# Nanobody substitutions against a DUF2288 protein

The target is a DUF2288 domain-containing protein from Pseudomonadota.

Target sequence: MTEPIELMRAKLNTETAKTDWAELRPFFAKGQLIKVDNRLDLVDVAAHIAADDTESVREWMMSGQLVKLDDKTALDWEERKPAIWTVVLAPWILVQERGH

Starting nanobody, numbered sequentially along the chain: QVQLQESGGGLVQPGGSLRLSCAASGSTFRDSPMGWYRQAPGKQRELVAAILLEAFPSYADSVKGRFTISRDNAKNTVYLQMNSLKPEDTAVYYCTANSYRRGVQYWGQGTQVTVSS

Backbone model:
Amino acid sequence: MTEPIELMRAKLNTETAKTDWAELRPFFAKGQLIKVDNRLDLVDVAAHIAADDTESVREWMMSGQLVKLDDKTALDWEERKPAIWTVVLAPWILVQERGH
Amino acid sequence: QVQLQESGGGLVQPGGSLRLSCAASGSTFRDSPMGWYRQAPGKQRELVAAILLEAFPSYADSVKGRFTISRDNAKNTVYLQMNSLKPEDTAVYYCTANSYRRGVQYWGQGTQVTVSS
């Protein structure tokens, strides 16, 4: 039985959390953090991955809007300690710095 | 009905290499994670490696730098290249696929890897 993408989006929205870098650091070491570009809606991206919408997800990957969190960004976040928003798609965590 | 079929296990000497394959049938999981767990006798299953899409691998600390996971969505297949094998890598290796939409994880029957002189 397949749930509609809108129901999946609603579930993931309730699971969005503001998280400090210190809590994310162990997952970075395991390669489990995926950075979502600020122009994208974090919950929407997570919902499309969870619903197996390959076309949209591939486009985001090819344009660099979904990338593995790199060392440069990790160092920047360690130093600046910005607000980081997360959605869990276990074992991965989608992360986004909200710059507005 | 999702079925996962592993292959490539066997007996190998320390320092050797093996390549495991796992083909999925009955459904495709192009955006969903696929991965490998292992279980040694008397131990709990542990996650060895997993990959999201074709682009986001993750590894257990004990295998980093020695194992490489990759995925070919056209063949609906995930691979685990295991290099520099050690006796502690001896285990049954299970292929897995996760469906976030269904909230379930599918498991293969496992393939034995034995690293021994």

All structures and outcomes are computed rather than measured, with a model scoring each interface.

Trial 1. Binder D31 lies against target D52 and T54, hydrogen bonding with that stretch. What does D to N at position 31 do? Result: The variant is superior by the score and replaces the starting design as the reference. N31 keeps much of this contact and adds bonds to the target backbone at H48 and I49. Removing a negative charge beside target D52 probably relieves repulsion.

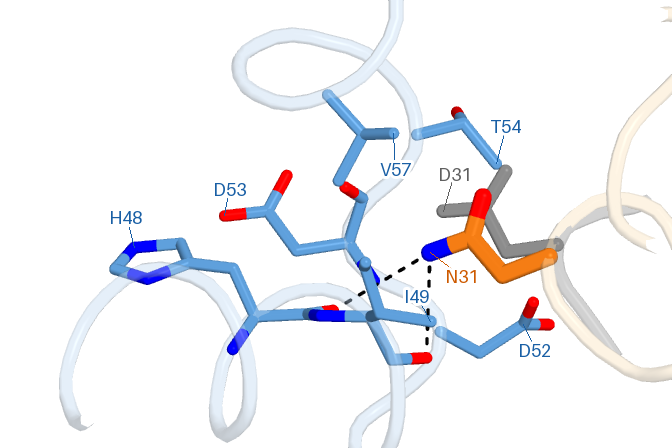
D to N at position 31, with the old side chain gray, the new one orange, and target residues including H48, I49 and D52 blue. In every panel, a dashed line is a polar contact in that particular model; some don't hold up in repeat predictions, and the text doesn't count them.

Trial 2. Binder Y100 rests on target A50 and L89 and hydrogen bonds to the backbone of L89 and A90. How does Y to F at position 100 fare? Result: It is inferior by the score. F100 keeps the packing but loses both bonds, suggesting that the hydroxyl matters.

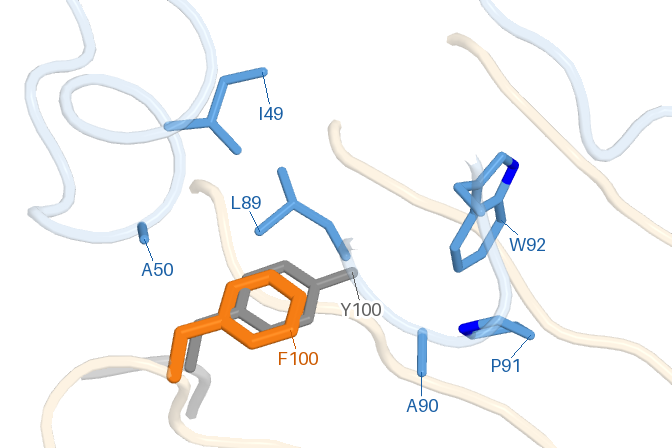
Y to F at position 100, beside target A50, L89 and A90.

Trial 3. Binder A50 meets target W92, F56 covers target I34 and L66 through K68, and R101 only grazes the target. What follows from A to Y at position 50, F to I at position 56 and R to F at position 101? Result: By the score, this is far inferior. Y50 meets target P91 instead, I56 loses the target's 66–68 strand, and F101 reaches target P4 and M8. Lost strand coverage may contribute.

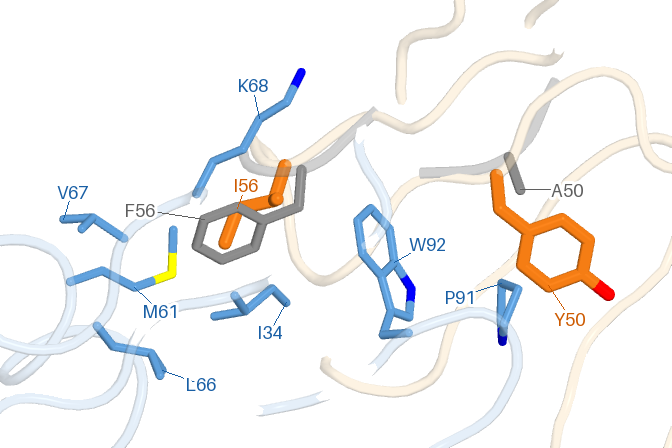
F to I at position 56 and A to Y at position 50, near target I34, P91 and W92.

Trial 4. Binder P33 touches target W92, L53 touches target V57 and M61, and Y100 bonds to the target backbone. What about P to K at position 33, L to A at position 53 and Y to M at position 100? Result: The combination is far inferior by the score. K33 gains a bond to the backbone of target A90, but A53 loses target V57 and M100 lacks tyrosine's bonds. The losses plausibly outweigh the gain.

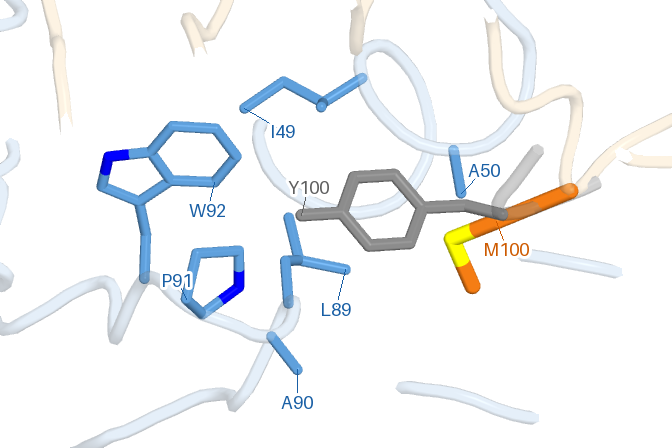
Y to M at position 100, beside target A50, L89 and A90.

Trial 5. Binder L53 and Y100 have those same contacts, while Y59 brushes target K30. How do L to I at position 53, Y to L at position 59 and Y to M at position 100 compare? Result: Together they are far inferior by the score. The model cannot place this binder reliably, so its contacts offer no explanation.

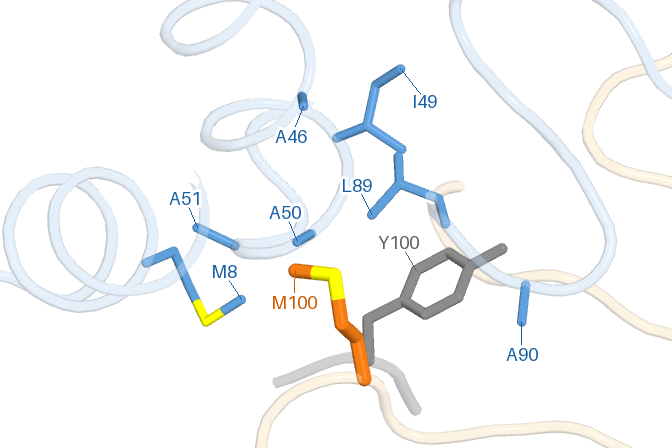
Y to M at position 100, overlaid on the reference pose near target A50 and L89.

Trial 6. Binder P57 skims target K30 and G31, and S58 hydrogen bonds to target Q32 and the K30 backbone. What happens with P to A at position 57 and S to R at position 58? Result: The score rates the pair far inferior. A57 has no stable contact, and R58 lies against target Q32 and W92 without either bond. Serine's short reach may suit these polar partners.

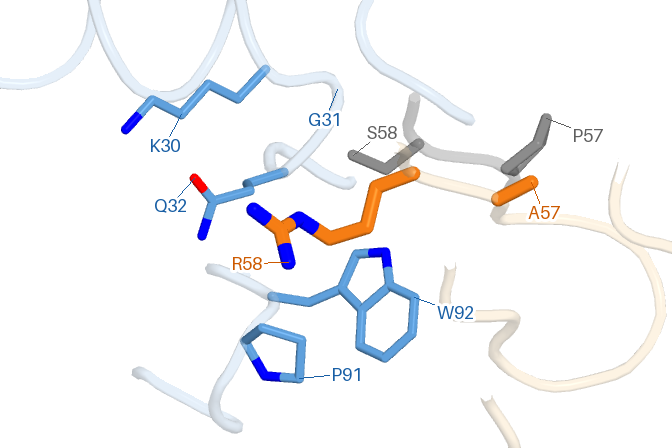
S to R at position 58 and P to A at position 57, near target K30, Q32 and W92.

Trial 7. Binder L53 sits on target V57 and M61, while P57 and Y59 lightly touch target K30. What of L to F at position 53, P to T at position 57 and Y to R at position 59? Result: Superior by the score, this becomes the reference. F53 meets target I49 and V57, binder L52 gains target I49, and F56 gains target W92. T57 and R59 make little contact, so better hydrophobic packing is a plausible cause, though no substitution is isolated.

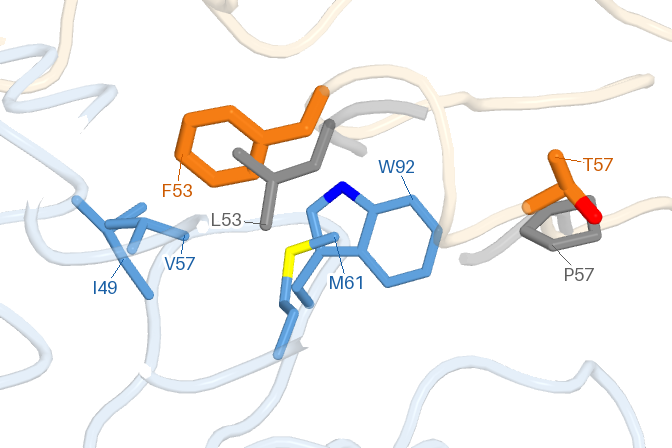
L to F at position 53 and P to T at position 57, with target I49, V57, M61 and W92.

Trial 8. Binder L52 contacts target I49 and W92, F53 contacts target I49 and V57, and Y100 bonds to the target backbone. What comes of L to A at position 52, F to M at position 53 and Y to F at position 100? Result: The design is far inferior by the score. M53 adds target I34, but A52 loses target I49 and F100 loses both bonds. Reduced packing at 52 may compound the missing hydroxyl.

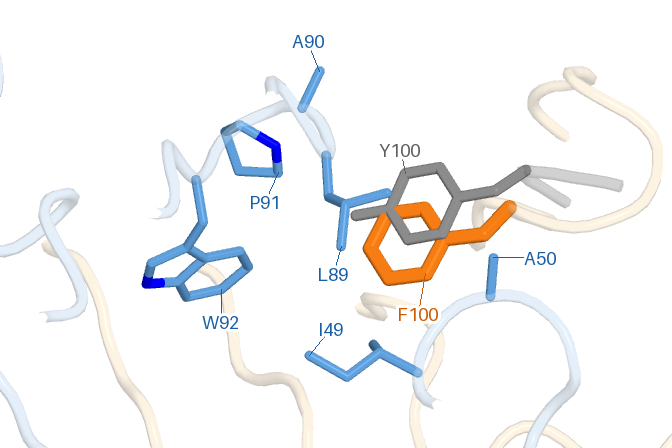
Y to F at position 100, near target I49, A50 and L89.

Trial 9. Binder T28 and Q105, unlike the bonded Y100, have no lasting target contact. How do T to D at position 28, Y to F at position 100 and Q to R at position 105 fare? Result: They are inferior by the score. D28 stays clear, R105 grazes target A90, and F100 again lacks the backbone bonds, the likeliest cost.

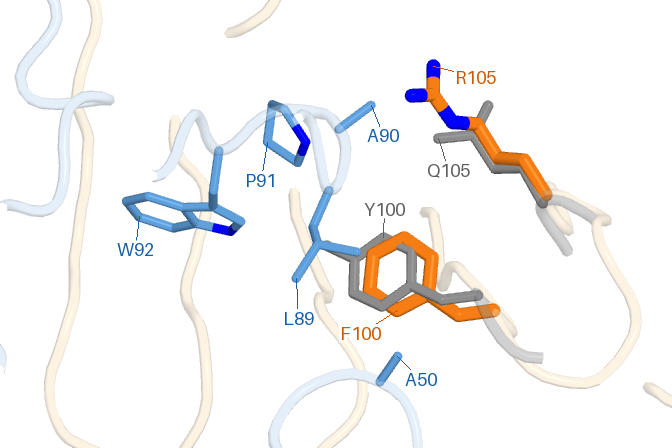
Y to F at position 100 and Q to R at position 105, near target L89 and A90.

Trial 10. Binder F53 touches target I49 and V57; F56 covers target I34, M61, L66, V67 and W92; and N98 bonds to the backbone of target A90. What about F to M at position 53, F to W at position 56 and N to V at position 98? Result: By the score, the set is far inferior. W56 keeps the same partners, M53 trades target I49 for M61, and V98 loses the bond. Either loss, or tryptophan's bulk, could be responsible.

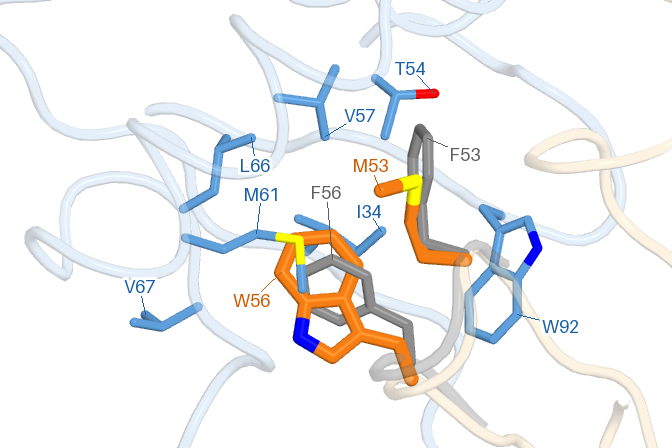
F to W at position 56 and F to M at position 53, among target I34, V57, M61 and W92.

Trial 11. With binder T28 off the interface and Y100 bonded to target L89 and A90, what do T to D at position 28 and Y to F at position 100 yield? Result: The pair is inferior by the score. D28 finds no partner, and F100 retains only its packing, again pointing to the hydroxyl.

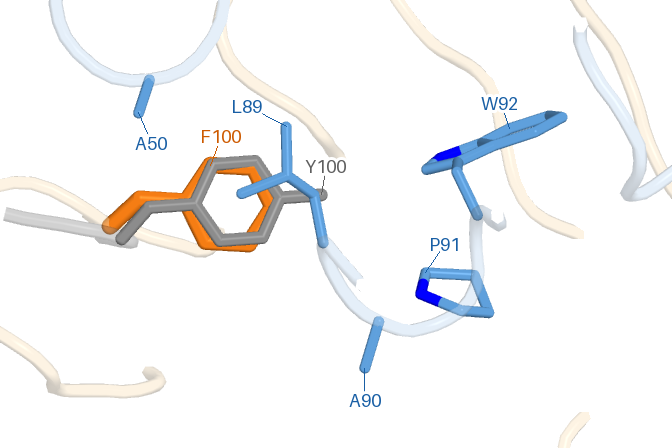
Y to F at position 100, with target A50, L89 and A90.

Trial 12. Binder I51 scarcely reaches target W92. What does I to M at position 51 do? Result: The substitution is inferior by the score. M51 is equally marginal, and although binder N31 loses a bond to target T54, the contacts give no clear explanation.

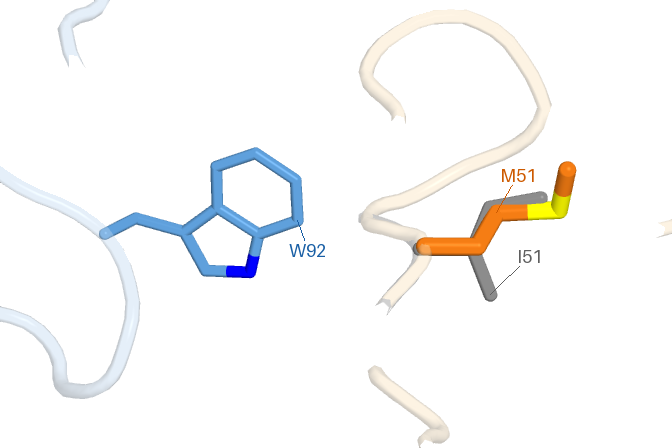
I to M at position 51, beside target W92.

Trial 13. Binder R30 brushes target D52, and P33 now has no consistent contact. What follows from R to S at position 30 and P to A at position 33? Result: The variant is superior by the score, and both substitutions enter the reference. S30 hydrogen bonds to target D52, and F53 gains target D52 and T54. A33 has no stable contact, but removing proline may let the loop settle differently.

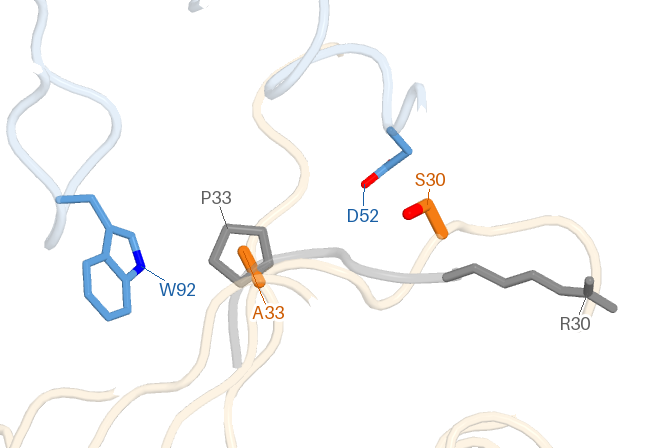
R to S at position 30 and P to A at position 33, with target D52 and W92.

Trial 14. Binder A50 meets target W92, Y100 holds target L89 and A90, and R101 skims target M8, A50 and A51. How about A to M at position 50, Y to I at position 100 and R to E at position 101? Result: This proves far inferior by the score. The binder shifts, with M50 adding target P91, I100 leaving target L89 and A90, and E101 remaining peripheral. Losing the tyrosine anchor probably contributes.

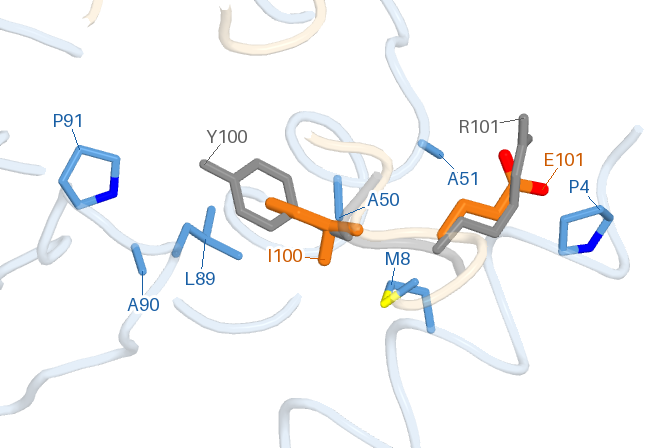
Y to I at position 100 and R to E at position 101, near target M8, A50 and L89.

Trial 15. Binder F56 spans target I34, M61, L66, V67 and W92. What is the effect of F to V at position 56? Result: This single change is far inferior by the score. V56 reaches only target I34 and W92, and binder S58 loses its bond to target Q32. Valine appears too small for this broad hydrophobic patch.

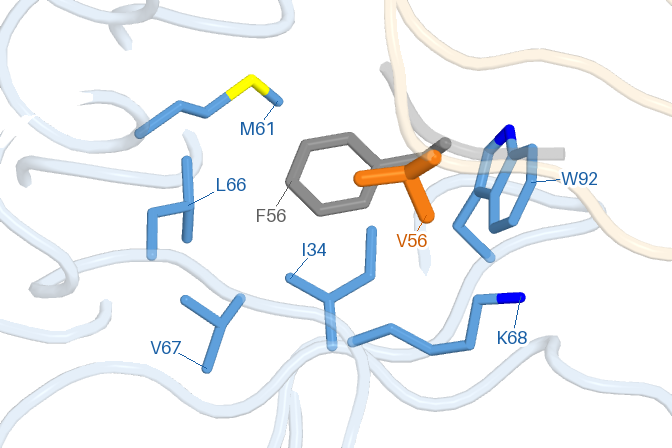
F to V at position 56, among target I34, M61, L66, V67 and W92.

Trial 16. Binder S30 bonds to target D52, L52 touches target I49 and W92, and Y100 bonds to target L89 and A90. What of S to N at position 30, L to V at position 52 and Y to V at position 100? Result: The score marks them far inferior. No dependable pose emerges, so the lost tyrosine is a suspect only from earlier trials.

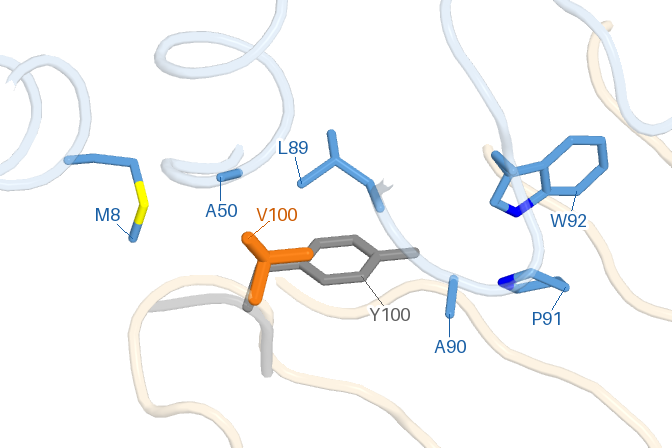
Y to V at position 100, overlaid on the reference pose near target L89 and A90.

Trial 17. Binder S32 bonds to target D52, and binder A50 lies against target W92. What happens with S to K at position 32 and A to L at position 50? Result: The pair is far inferior by the score. K32 has no stable partner, binder S30 also loses target D52, and L50 meets target P91 rather than W92. Both lost bonds and crowding at 50 may matter.

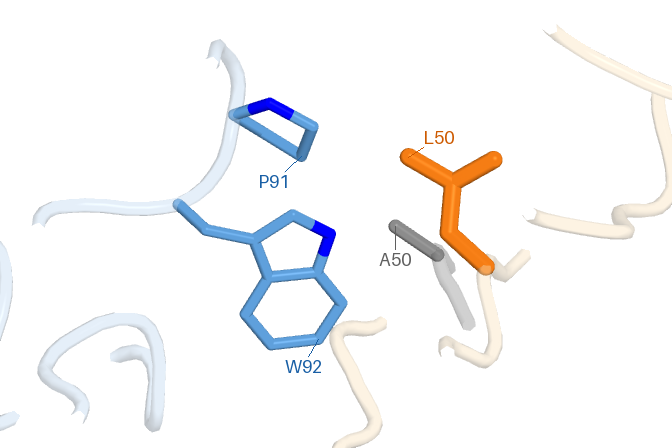
A to L at position 50, beside target P91 and W92.

Trial 18. Binder S30 hydrogen bonds to target D52. How does S to N at position 30 compare? Result: It is about level by the score, and the reference stays. N30 only grazes target D52, suggesting that serine's bond is dispensable.

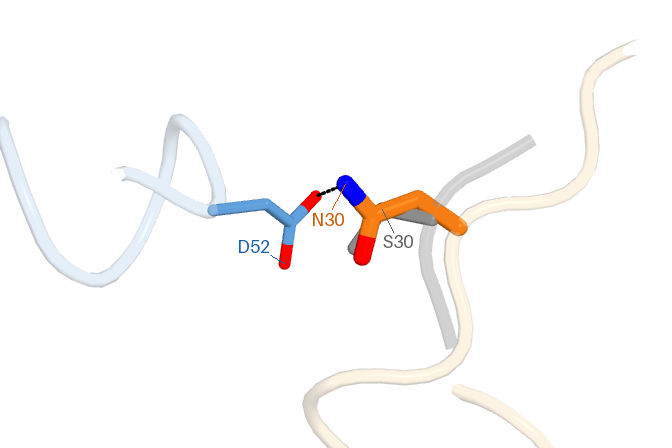
S to N at position 30, beside target D52.

Trial 19. Starting from that same bond to target D52, what does S to R at position 30 do? Result: The two designs are comparable by the score, so S30 is retained. R30 bonds to the backbone of target D52. Since restoring arginine costs little, the gain in trial 13 probably owes more to alanine at position 33.

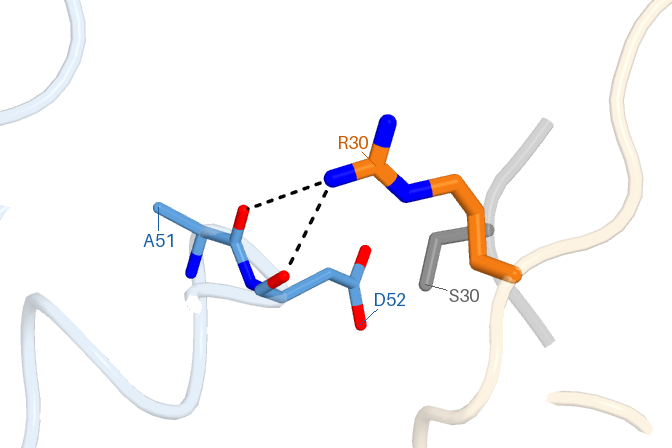
S to R at position 30, near target A51 and D52.

The best design comes from trial 13. It is far superior to the start by the score, has a confidently predicted interface, and carries the new residues S30, N31, A33, F53, T57 and R59.

Final sequence: QVQLQESGGGLVQPGGSLRLSCAASGSTFSNSAMGWYRQAPGKQRELVAAILFEAFTSRADSVKGRFTISRDNAKNTVYLQMNSLKPEDTAVYYCTANSYRRGVQYWGQGTQVTVSS

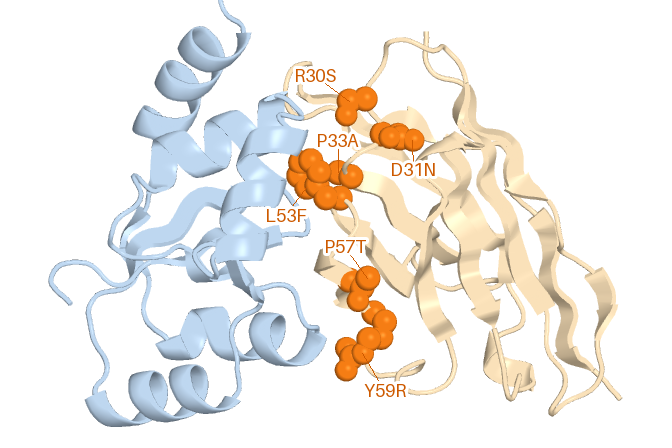
The final complex, with the target pale blue, the binder pale orange, and side chains that differ from the start as orange spheres.

The predictions favor a hydrophobic center edged with hydrogen bonds. Binder F56 covers target I34, M61, L66, V67 and W92, while binder L52 and F53 supply large nonpolar side chains around target I49. Position 100 favors tyrosine, whose ring packs against the target while its hydroxyl reaches the backbone at L89 and A90. At the edges, binder S58 bonds to target K30 and Q32, R59 to target A29 and K30, and N98 to target A90. Near target D52, the favored binder loop has neutral polar residues at 31 and 32 and alanine at 33, while position 30 accepts serine, asparagine or arginine.

The predictions disfavor aspartate at binder position 31, a small side chain at 56, methionine at 51 and loss of the hydroxyl at 100. Bulk at 50, smaller residues at 52, and long basic residues at 32 or 58 also look unfavorable, though that evidence comes only from combined substitutions.